The target is the bacterial molybdopterin synthase sulfur carrier subunit.

Target sequence: MNLTIKYYAFLRDKAGVSSEVIDVDIRTAEELYNLLNEKYQFQIDKSQLRVAVNDEFVDFNTSLVGNDKVVFIPPVAGG

Starting antibody Fv, with VH and VL each numbered sequentially: VH: EVQLVESGGGLVKPGGSLKLSCAASGFTFSDYSMSWVRQTPEKRLEWVAMISSDGSKTYYPDSVKGRFTISRDNAKNTLYLQMSSLRSEDTAMYYCARLDYVHVPDYWGQGTLVTVSS VL: DIQMTQSPASQSASLGESVTITCLASQTIGYGLAWYQQKPGKSPQLLIYAGDFLADGVPSRFSGSGSGTKFSFKISSLQAEDFVSYYCQQYNSKIKTFGGGTKLEIK

Backbone model:
Amino acid sequence: MNLTIKYYAFLRDKAGVSSEVIDVDIRTAEELYNLLNEKYQFQIDKSQLRVAVNDEFVDFNTSLVGNDKVVFIPPVAGG
Amino acid sequence: EVQLVESGGGLVKPGGSLKLSCAASGFTFSDYSMSWVRQTPEKRLEWVAMISSDGSKTYYPDSVKGRFTISRDNAKNTLYLQMSSLRSEDTAMYYCARLDYVHVPDYWGQGTLVTVSS
Amino acid sequence: DIQMTQSPASQSASLGESVTITCLASQTIGYGLAWYQQKPGKSPQLLIYAGDFLADGVPSRFSGSGSGTKFSFKISSLQAEDFVSYYCQQYNSKIKTFGGGTKLEIK
């Protein structure tokens, strides 16, 4: 499925982009995070983050569908 | 440093119109969604408009929808609020706000006062 | 629209005490809750976002908790500058709404 991902603060620094569109075979926000964490080495547990899908806060076990916009929100506001 | 400076407030009669401006500096304006928030004389905070970073999406509460228009000029680093059909209940301090982290206002200007009175 | 019920409307306390302010949402907002401080004659300043994340530069005596419909804001070891007004705000939906505010007064 195609997903749009937006990164903030140190997640953006680790990813090297502020947003990207990816095509992946995953079911939940947790599975997406695990894939991206492995790819970019964010090295932060999901329990220290919040996740939003289409501008609404959700649980990490939330199912994703194609064209969802997914945002991972870290603690500590960046400049 | 992030700065947001509102202007264009004043005294206007019911049914009148007014256009507010917000000059932004100290950040890349075109990267951020922006909002207007007002504070009534009773100190209640009310959200009145939001605009996406590229200006393509706008959102309003029912209380102002059809009367207020948010817009932005990214080349001039300026946010606008066009107000029309003003009512006495629109009297408030109007704040410009920058949105971050799924649209939370992280920086606010000092406000511009709008008074709607006969 | 999501209604935010903030309580109490006012609170008295002494220096060094702790206070807790509550916001209730009329429907679940997940973690989409922020807290603001407003000093007299100034605009609001963000203290807490995403339910319990401290904004940059905010002292650790400020804390947030909760998710879903019930949220709490706590100030530990009250300082003189803390006796001002506080607001919650939900930003989980396209229509943003604020709590009614709490004025904190020194005893």

All structures here are modeled, and the binding outcomes are predicted from them rather than measured.

## Variant 1

Problem: What happens with VH Tyr101 to Phe and Val102 to Thr, both in CDR-H3?

Solution: The pair is computed to be strongly unfavorable. VH Tyr101 originally rests on target Tyr8, and VH Val102 on target Ala52, Asp55, Val71 and Ile73. The variant has no reliable pose, but threonine may be too polar for that mostly hydrophobic patch.

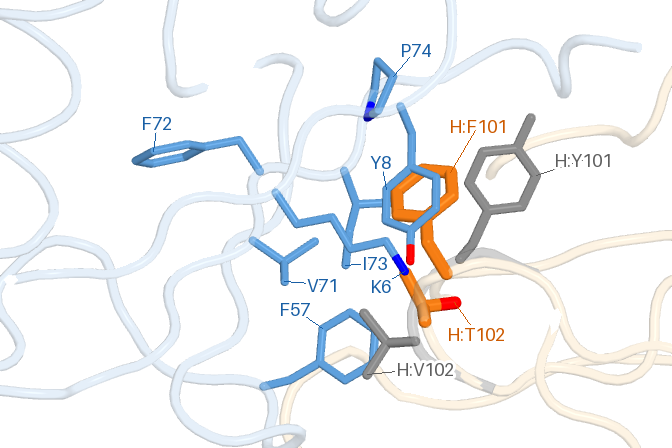
VH Tyr101 to Phe and Val102 to Thr on the incumbent's pose, with old side chains gray, new ones orange, and target residues including Tyr8 and Ile73 blue. Dashes in these pictures mark polar contacts in a single prediction; only those that persist from model to model count as bonds in the text.

## Variant 2

Problem: How do VL Asp52 to Glu and Tyr91 to Phe fare?

Solution: Though conservative, they are computed to be very unfavorable. They retain, respectively, a salt bridge to target Arg50 and packing against target Phe57. Elsewhere, VH Asp100 gains a hydrogen bond to target Tyr8, but VH Val102 loses target Ile73 and VL Tyr31 loses target Phe57, which may explain the cost.

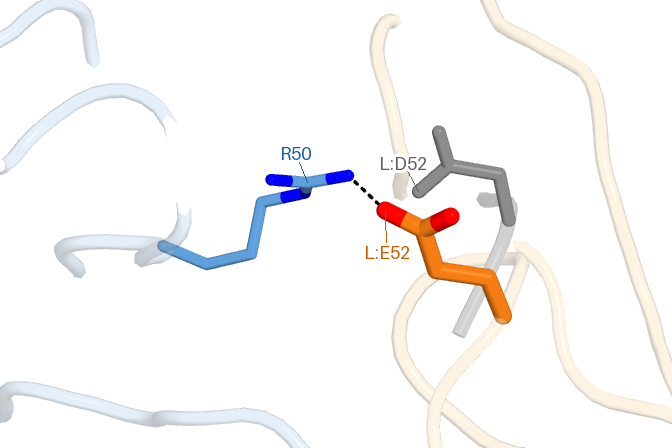
VL Asp52 to Glu beside target Arg50.

## Variant 3

Problem: What about VL Ala50 to Trp with Tyr91 to Phe?

Solution: This is computed to be unfavorable. Both original residues touch target Phe57, and the VL Ala50 backbone hydrogen-bonds to target Arg50. The binder now sits differently, perhaps to accommodate the bulk: tryptophan meets target Tyr8, Ile73 and Pro74, while VL Phe91 lacks a consistent partner.

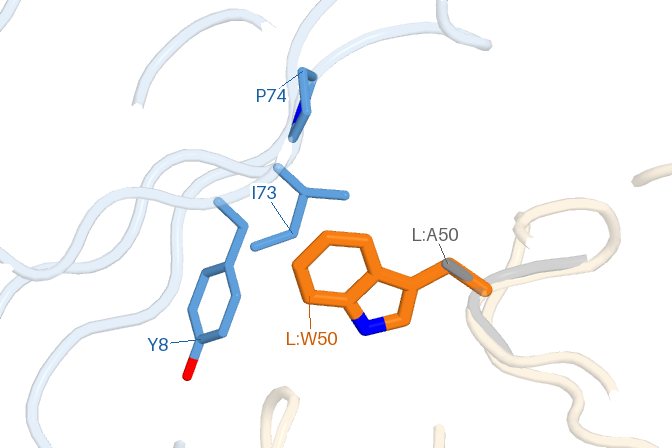
VL Ala50 to Trp near target Tyr8, Ile73 and Pro74, with the incumbent overlaid on the new pose.

## Variant 4

Problem: What follows from VL Gly32 to Tyr and Leu54 to Ile?

Solution: The change is computed to be highly unfavorable. The originals only graze target Phe57 and Val76, respectively, so lost contacts hardly explain why the variant cannot be placed confidently. There may be no room for a ring in place of glycine.

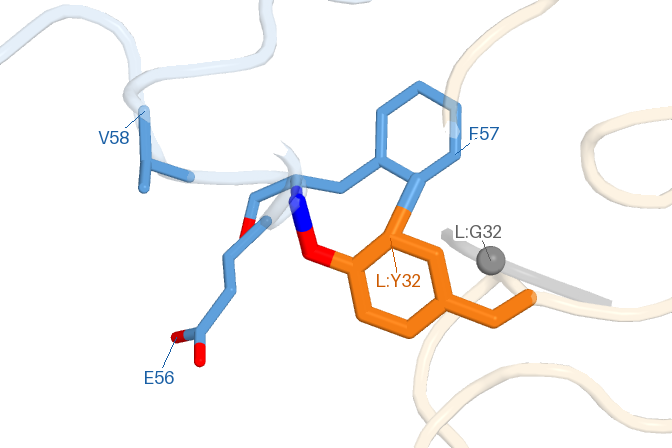
VL Gly32 to Tyr near target Glu56, Phe57 and Val58.

## Variant 5

Problem: How do VH Tyr101 to Trp, VL Tyr31 to Arg and VL Phe53 to Ile combine?

Solution: Together they are computed to be strongly unfavorable, leaving the pose uncertain. Besides enlarging the ring beside target Tyr8, they remove two rings from target Arg50 and introduce a potentially repulsive positive charge. VL Phe53 also covers target Leu49, Ile73, Pro74 and Pro75, a span isoleucine may not match.

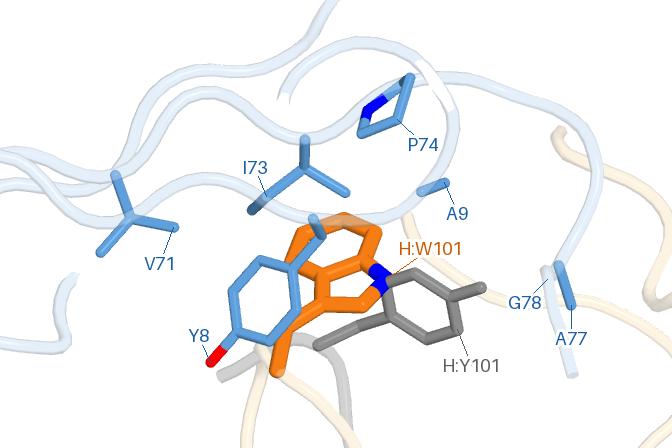
VH Tyr101 to Trp on the incumbent's pose, near target Tyr8.

## Variant 6

Problem: What do VL Tyr31 to Pro and Ala50 to Glu do?

Solution: They are computed to be very unfavorable. Both originals contact target Arg50 and Phe57, whereas the variant yields no dependable complex. Proline may distort CDR-L1, or glutamate may crowd the site.

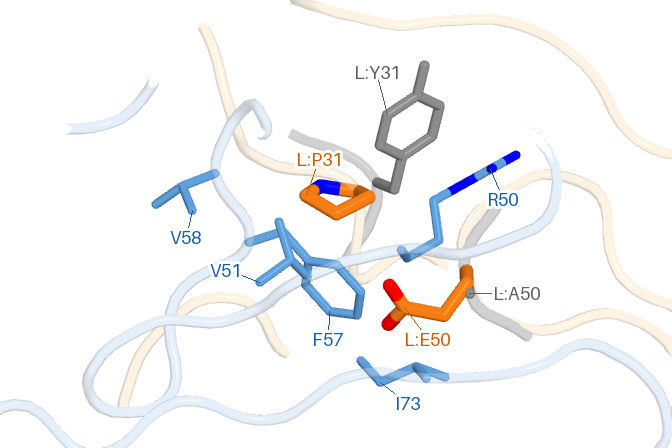
VL Tyr31 to Pro and Ala50 to Glu on the incumbent's pose, near target Arg50 and Phe57.

## Variant 7

Problem: And VH Val102 to Tyr with VL Tyr31 to Phe?

Solution: The result is computed to be highly unfavorable, with no settled pose. Tyrosine may overfill the valine's site by target Ala52 and Val71, although the hydroxyl lost from VL Tyr31 could also matter.

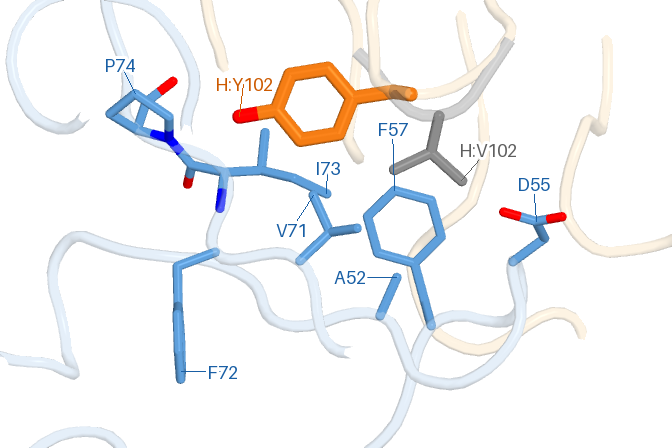
VH Val102 to Tyr on the incumbent's pose, near target Ala52, Val71 and Ile73.

## Variant 8

Problem: What comes of VH Tyr101 to Leu and VL Gly30 to Tyr?

Solution: This pair is computed to be favorable and becomes the incumbent. Leucine keeps target Tyr8 and adds Ala77. In CDR-L1, where glycine only brushes target Phe57, tyrosine lies against Phe57, Val58 and Asp59. Either extension of the packing could account for the gain.

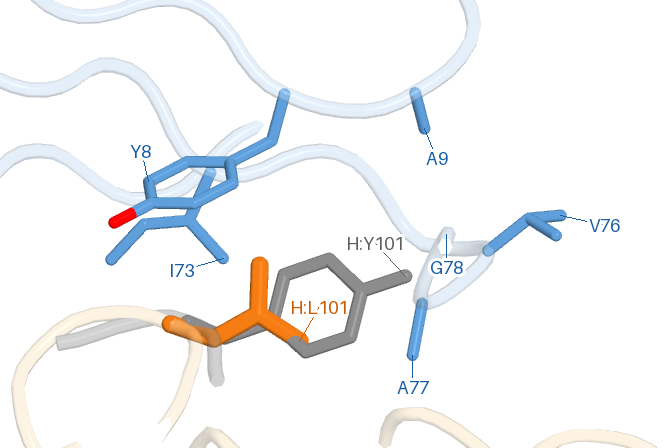
VH Tyr101 to Leu near target Tyr8 and Ala77.

## Variant 9

Problem: How do VH His103 to Asn and VL Tyr30 to Ile compare with the incumbent?

Solution: They are computed to be roughly neutral and are not kept. Asparagine nearly loses histidine's contact with target Asp55, and isoleucine holds target Phe57 and Val58 but not Asp59. Perhaps in compensation, VL Ser93 meets target Glu56, while VL Asn92 trades packing on target Phe57 for a hydrogen bond between their backbones.

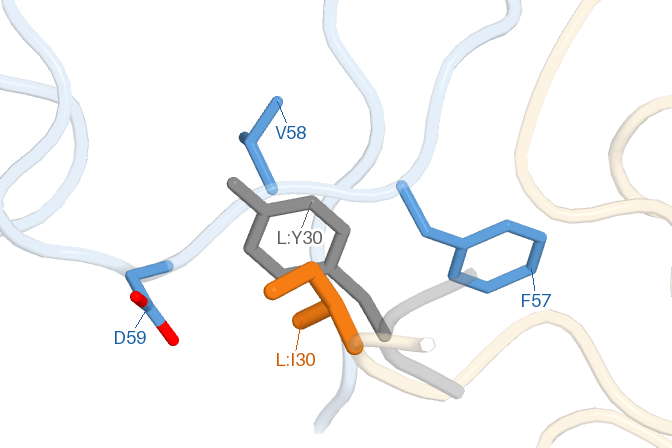
VL Tyr30 to Ile beside target Phe57, Val58 and Asp59.

## Variant 10

Problem: What about VH Leu101 to Met with VL Tyr30 to Gln?

Solution: Computed to be favorable, both replacements carry forward. Methionine stays on target Tyr8 and exchanges Ala77 for Ile73 and Val76, while glutamine retains target Phe57 and Val58 without Asp59. Flexible methionine may fit the hydrophobic surface better, but its effect is not isolated.

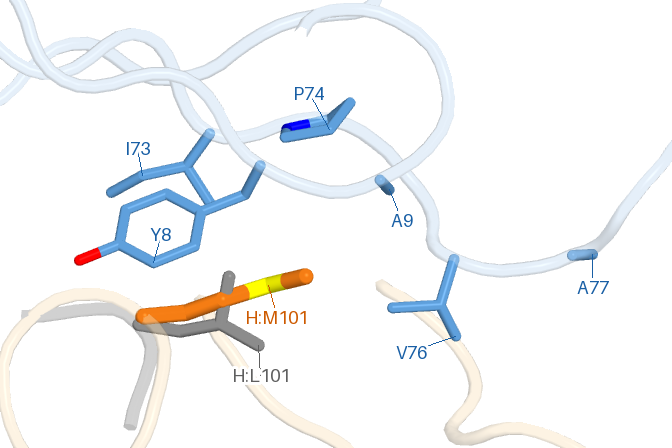
VH Leu101 to Met near target Tyr8, Ile73 and Val76.

## Variant 11

Problem: What happens with VH Val102 to Arg and VL Tyr31 to Ser?

Solution: The variant is computed to be strongly unfavorable, and no trustworthy pose emerges. Long, charged arginine probably suits the valine's largely nonpolar site poorly, and serine is unlikely to replace a ring against target Arg50 and Phe57.

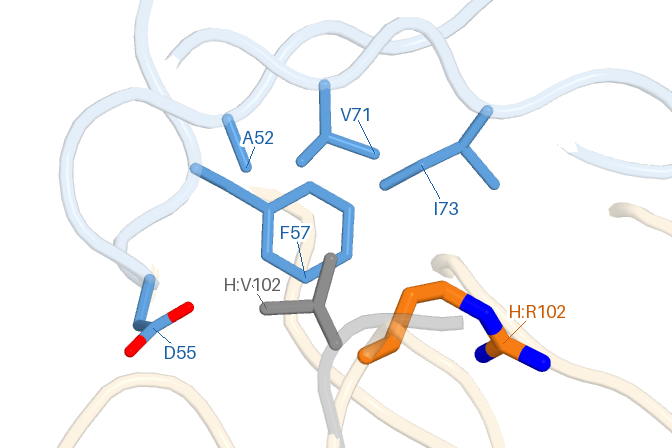
VH Val102 to Arg on the incumbent's pose, near target Ala52, Asp55 and Val71.

## Variant 12

Problem: How do VH Asp100 to Glu, VL Gln30 to Tyr and VL Asn92 to Ser fare?

Solution: The trio is computed to be favorable and joins the incumbent. Tyrosine regains target Asp59. In CDR-L3, serine still packs against target Phe57 and hydrogen-bonds to its backbone, now through its own backbone. Glutamate, like aspartate, only skims target Tyr8. Meanwhile, VL Lys94 gains a hydrogen bond to the target Asn54 backbone, and VL Ala50 leaves target Phe57. No single replacement can take the credit.

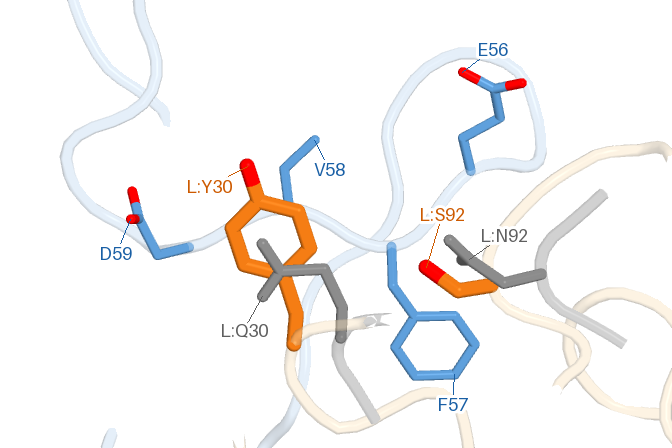
VL Gln30 to Tyr and Asn92 to Ser along target Glu56 through Asp59.

## Variant 13

Problem: What follows from VL Tyr49 to Trp and Ser92 to Tyr?

Solution: These are computed to be very unfavorable, with the pose unresolved. Framework residue VL Tyr49 touches target Ile73 and Val76 and hydrogen-bonds to the Pro74 and Val76 backbone. Tryptophan may disrupt those bonds, while the new tyrosine may crowd target Phe57.

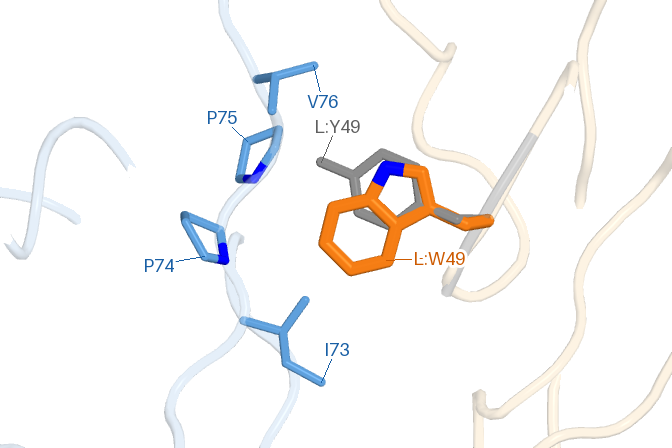
VL Tyr49 to Trp on the incumbent's pose, near target Ile73 through Val76.

## Variant 14

Problem: What do VL Tyr31 to Trp and Phe53 to Tyr do?

Solution: Their effect is computed to be highly unfavorable. Tryptophan keeps target Arg50 and Phe57. The new tyrosine hydrogen-bonds to target Arg50 and the Gln48 backbone but gives up Leu49 and Ile73. As the pose shifts, VL Tyr49 loses target Ile73 and its bond to Pro74, and VL Lys94 loses target Asn54. The new bonds apparently do not repay these losses.

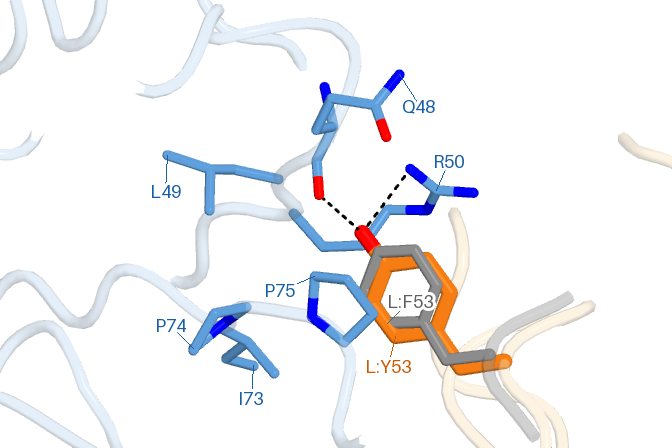
VL Phe53 to Tyr near target Gln48, Arg50 and Pro74.

## Variant 15

Problem: And VH Val102 to Ile with VL Tyr49 to Arg?

Solution: The combination is computed to be unfavorable. Isoleucine keeps valine's partners and adds target Phe57. Arginine bonds to the target backbone at Pro74 and Pro75 rather than Pro74 and Val76, and touches Ala77 instead of Ile73 and Val76. Losing tyrosine's fit may outweigh the added packing.

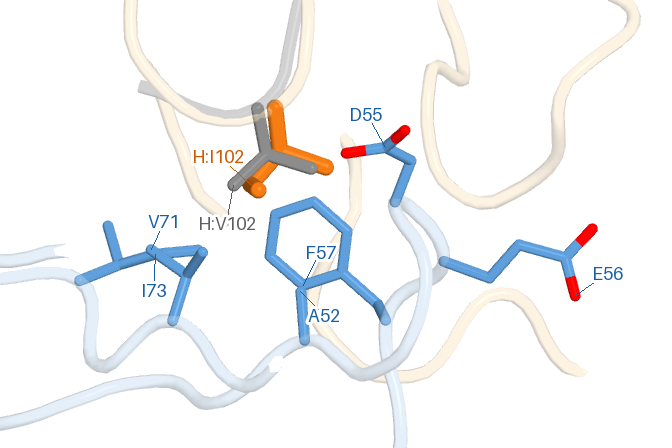
VH Val102 to Ile near target Ala52, Phe57 and Ile73.

## Variant 16

Problem: What comes of VH Glu100 to Trp and VL Tyr49 to Ala?

Solution: They are computed to be strongly unfavorable, giving no convincing pose. Alanine lacks the ring and hydroxyl that tyrosine presents to target Ile73, Pro74 and Val76. Tryptophan may also be too large where glutamate scarcely reaches target Tyr8.

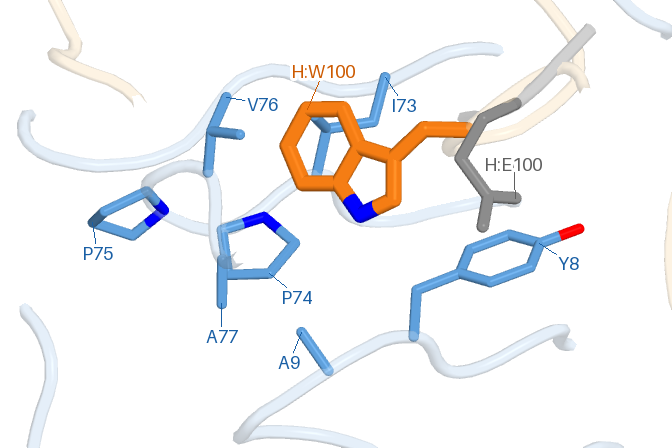
VH Glu100 to Trp near target Tyr8 and Val76.

## What the target wants

Variant 12 is the overall best, predicted to bind far better than the start. It carries VH Glu100 and Met101 with VL Tyr30 and Ser92.

Final sequence: VH: EVQLVESGGGLVKPGGSLKLSCAASGFTFSDYSMSWVRQTPEKRLEWVAMISSDGSKTYYPDSVKGRFTISRDNAKNTLYLQMSSLRSEDTAMYYCARLEMVHVPDYWGQGTLVTVSS VL: DIQMTQSPASQSASLGESVTITCLASQTIYYGLAWYQQKPGKSPQLLIYAGDFLADGVPSRFSGSGSGTKFSFKISSLQAEDFVSYYCQQYSSKIKTFGGGTKLEIK

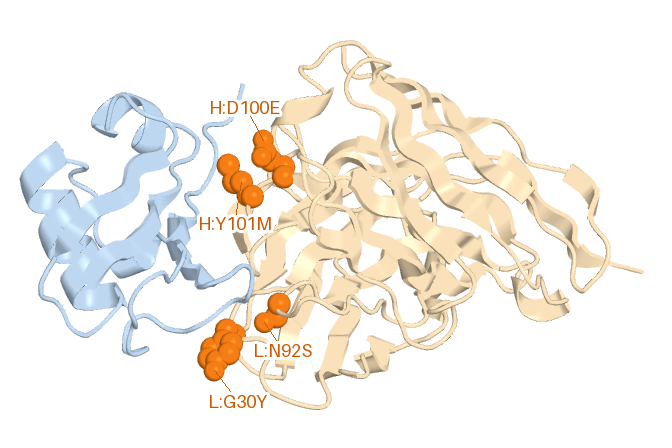
The final complex, with the target pale blue, the binder pale orange and changed side chains as orange spheres.

In CDR-H3, the predictions favor a flexible hydrophobic residue like VH Met101 on target Tyr8, its only partner in the final model, and compact VH Val102 against target Ala52, Val71 and Ile73. Along target Ile73 through Val76, they favor VL Tyr49 for packing and backbone hydrogen bonds, beside the nonpolar ring of VL Phe53.

Around target Phe57, the favored design places the rings of VL Tyr30, Tyr31 and Tyr91 and small VL Ser92, although VL position 30 also accommodates isoleucine or glutamine. Salt bridges join VL Asp52 to target Arg50 and VL Lys94 to target Glu56.

The predictions discourage bulky or polar residues at VH Val102, large ones at VL Gly32 or Ala50, and replacing VL Tyr31, Tyr49 or Phe53. Because the replacements come in combinations, each of these preferences remains an inference.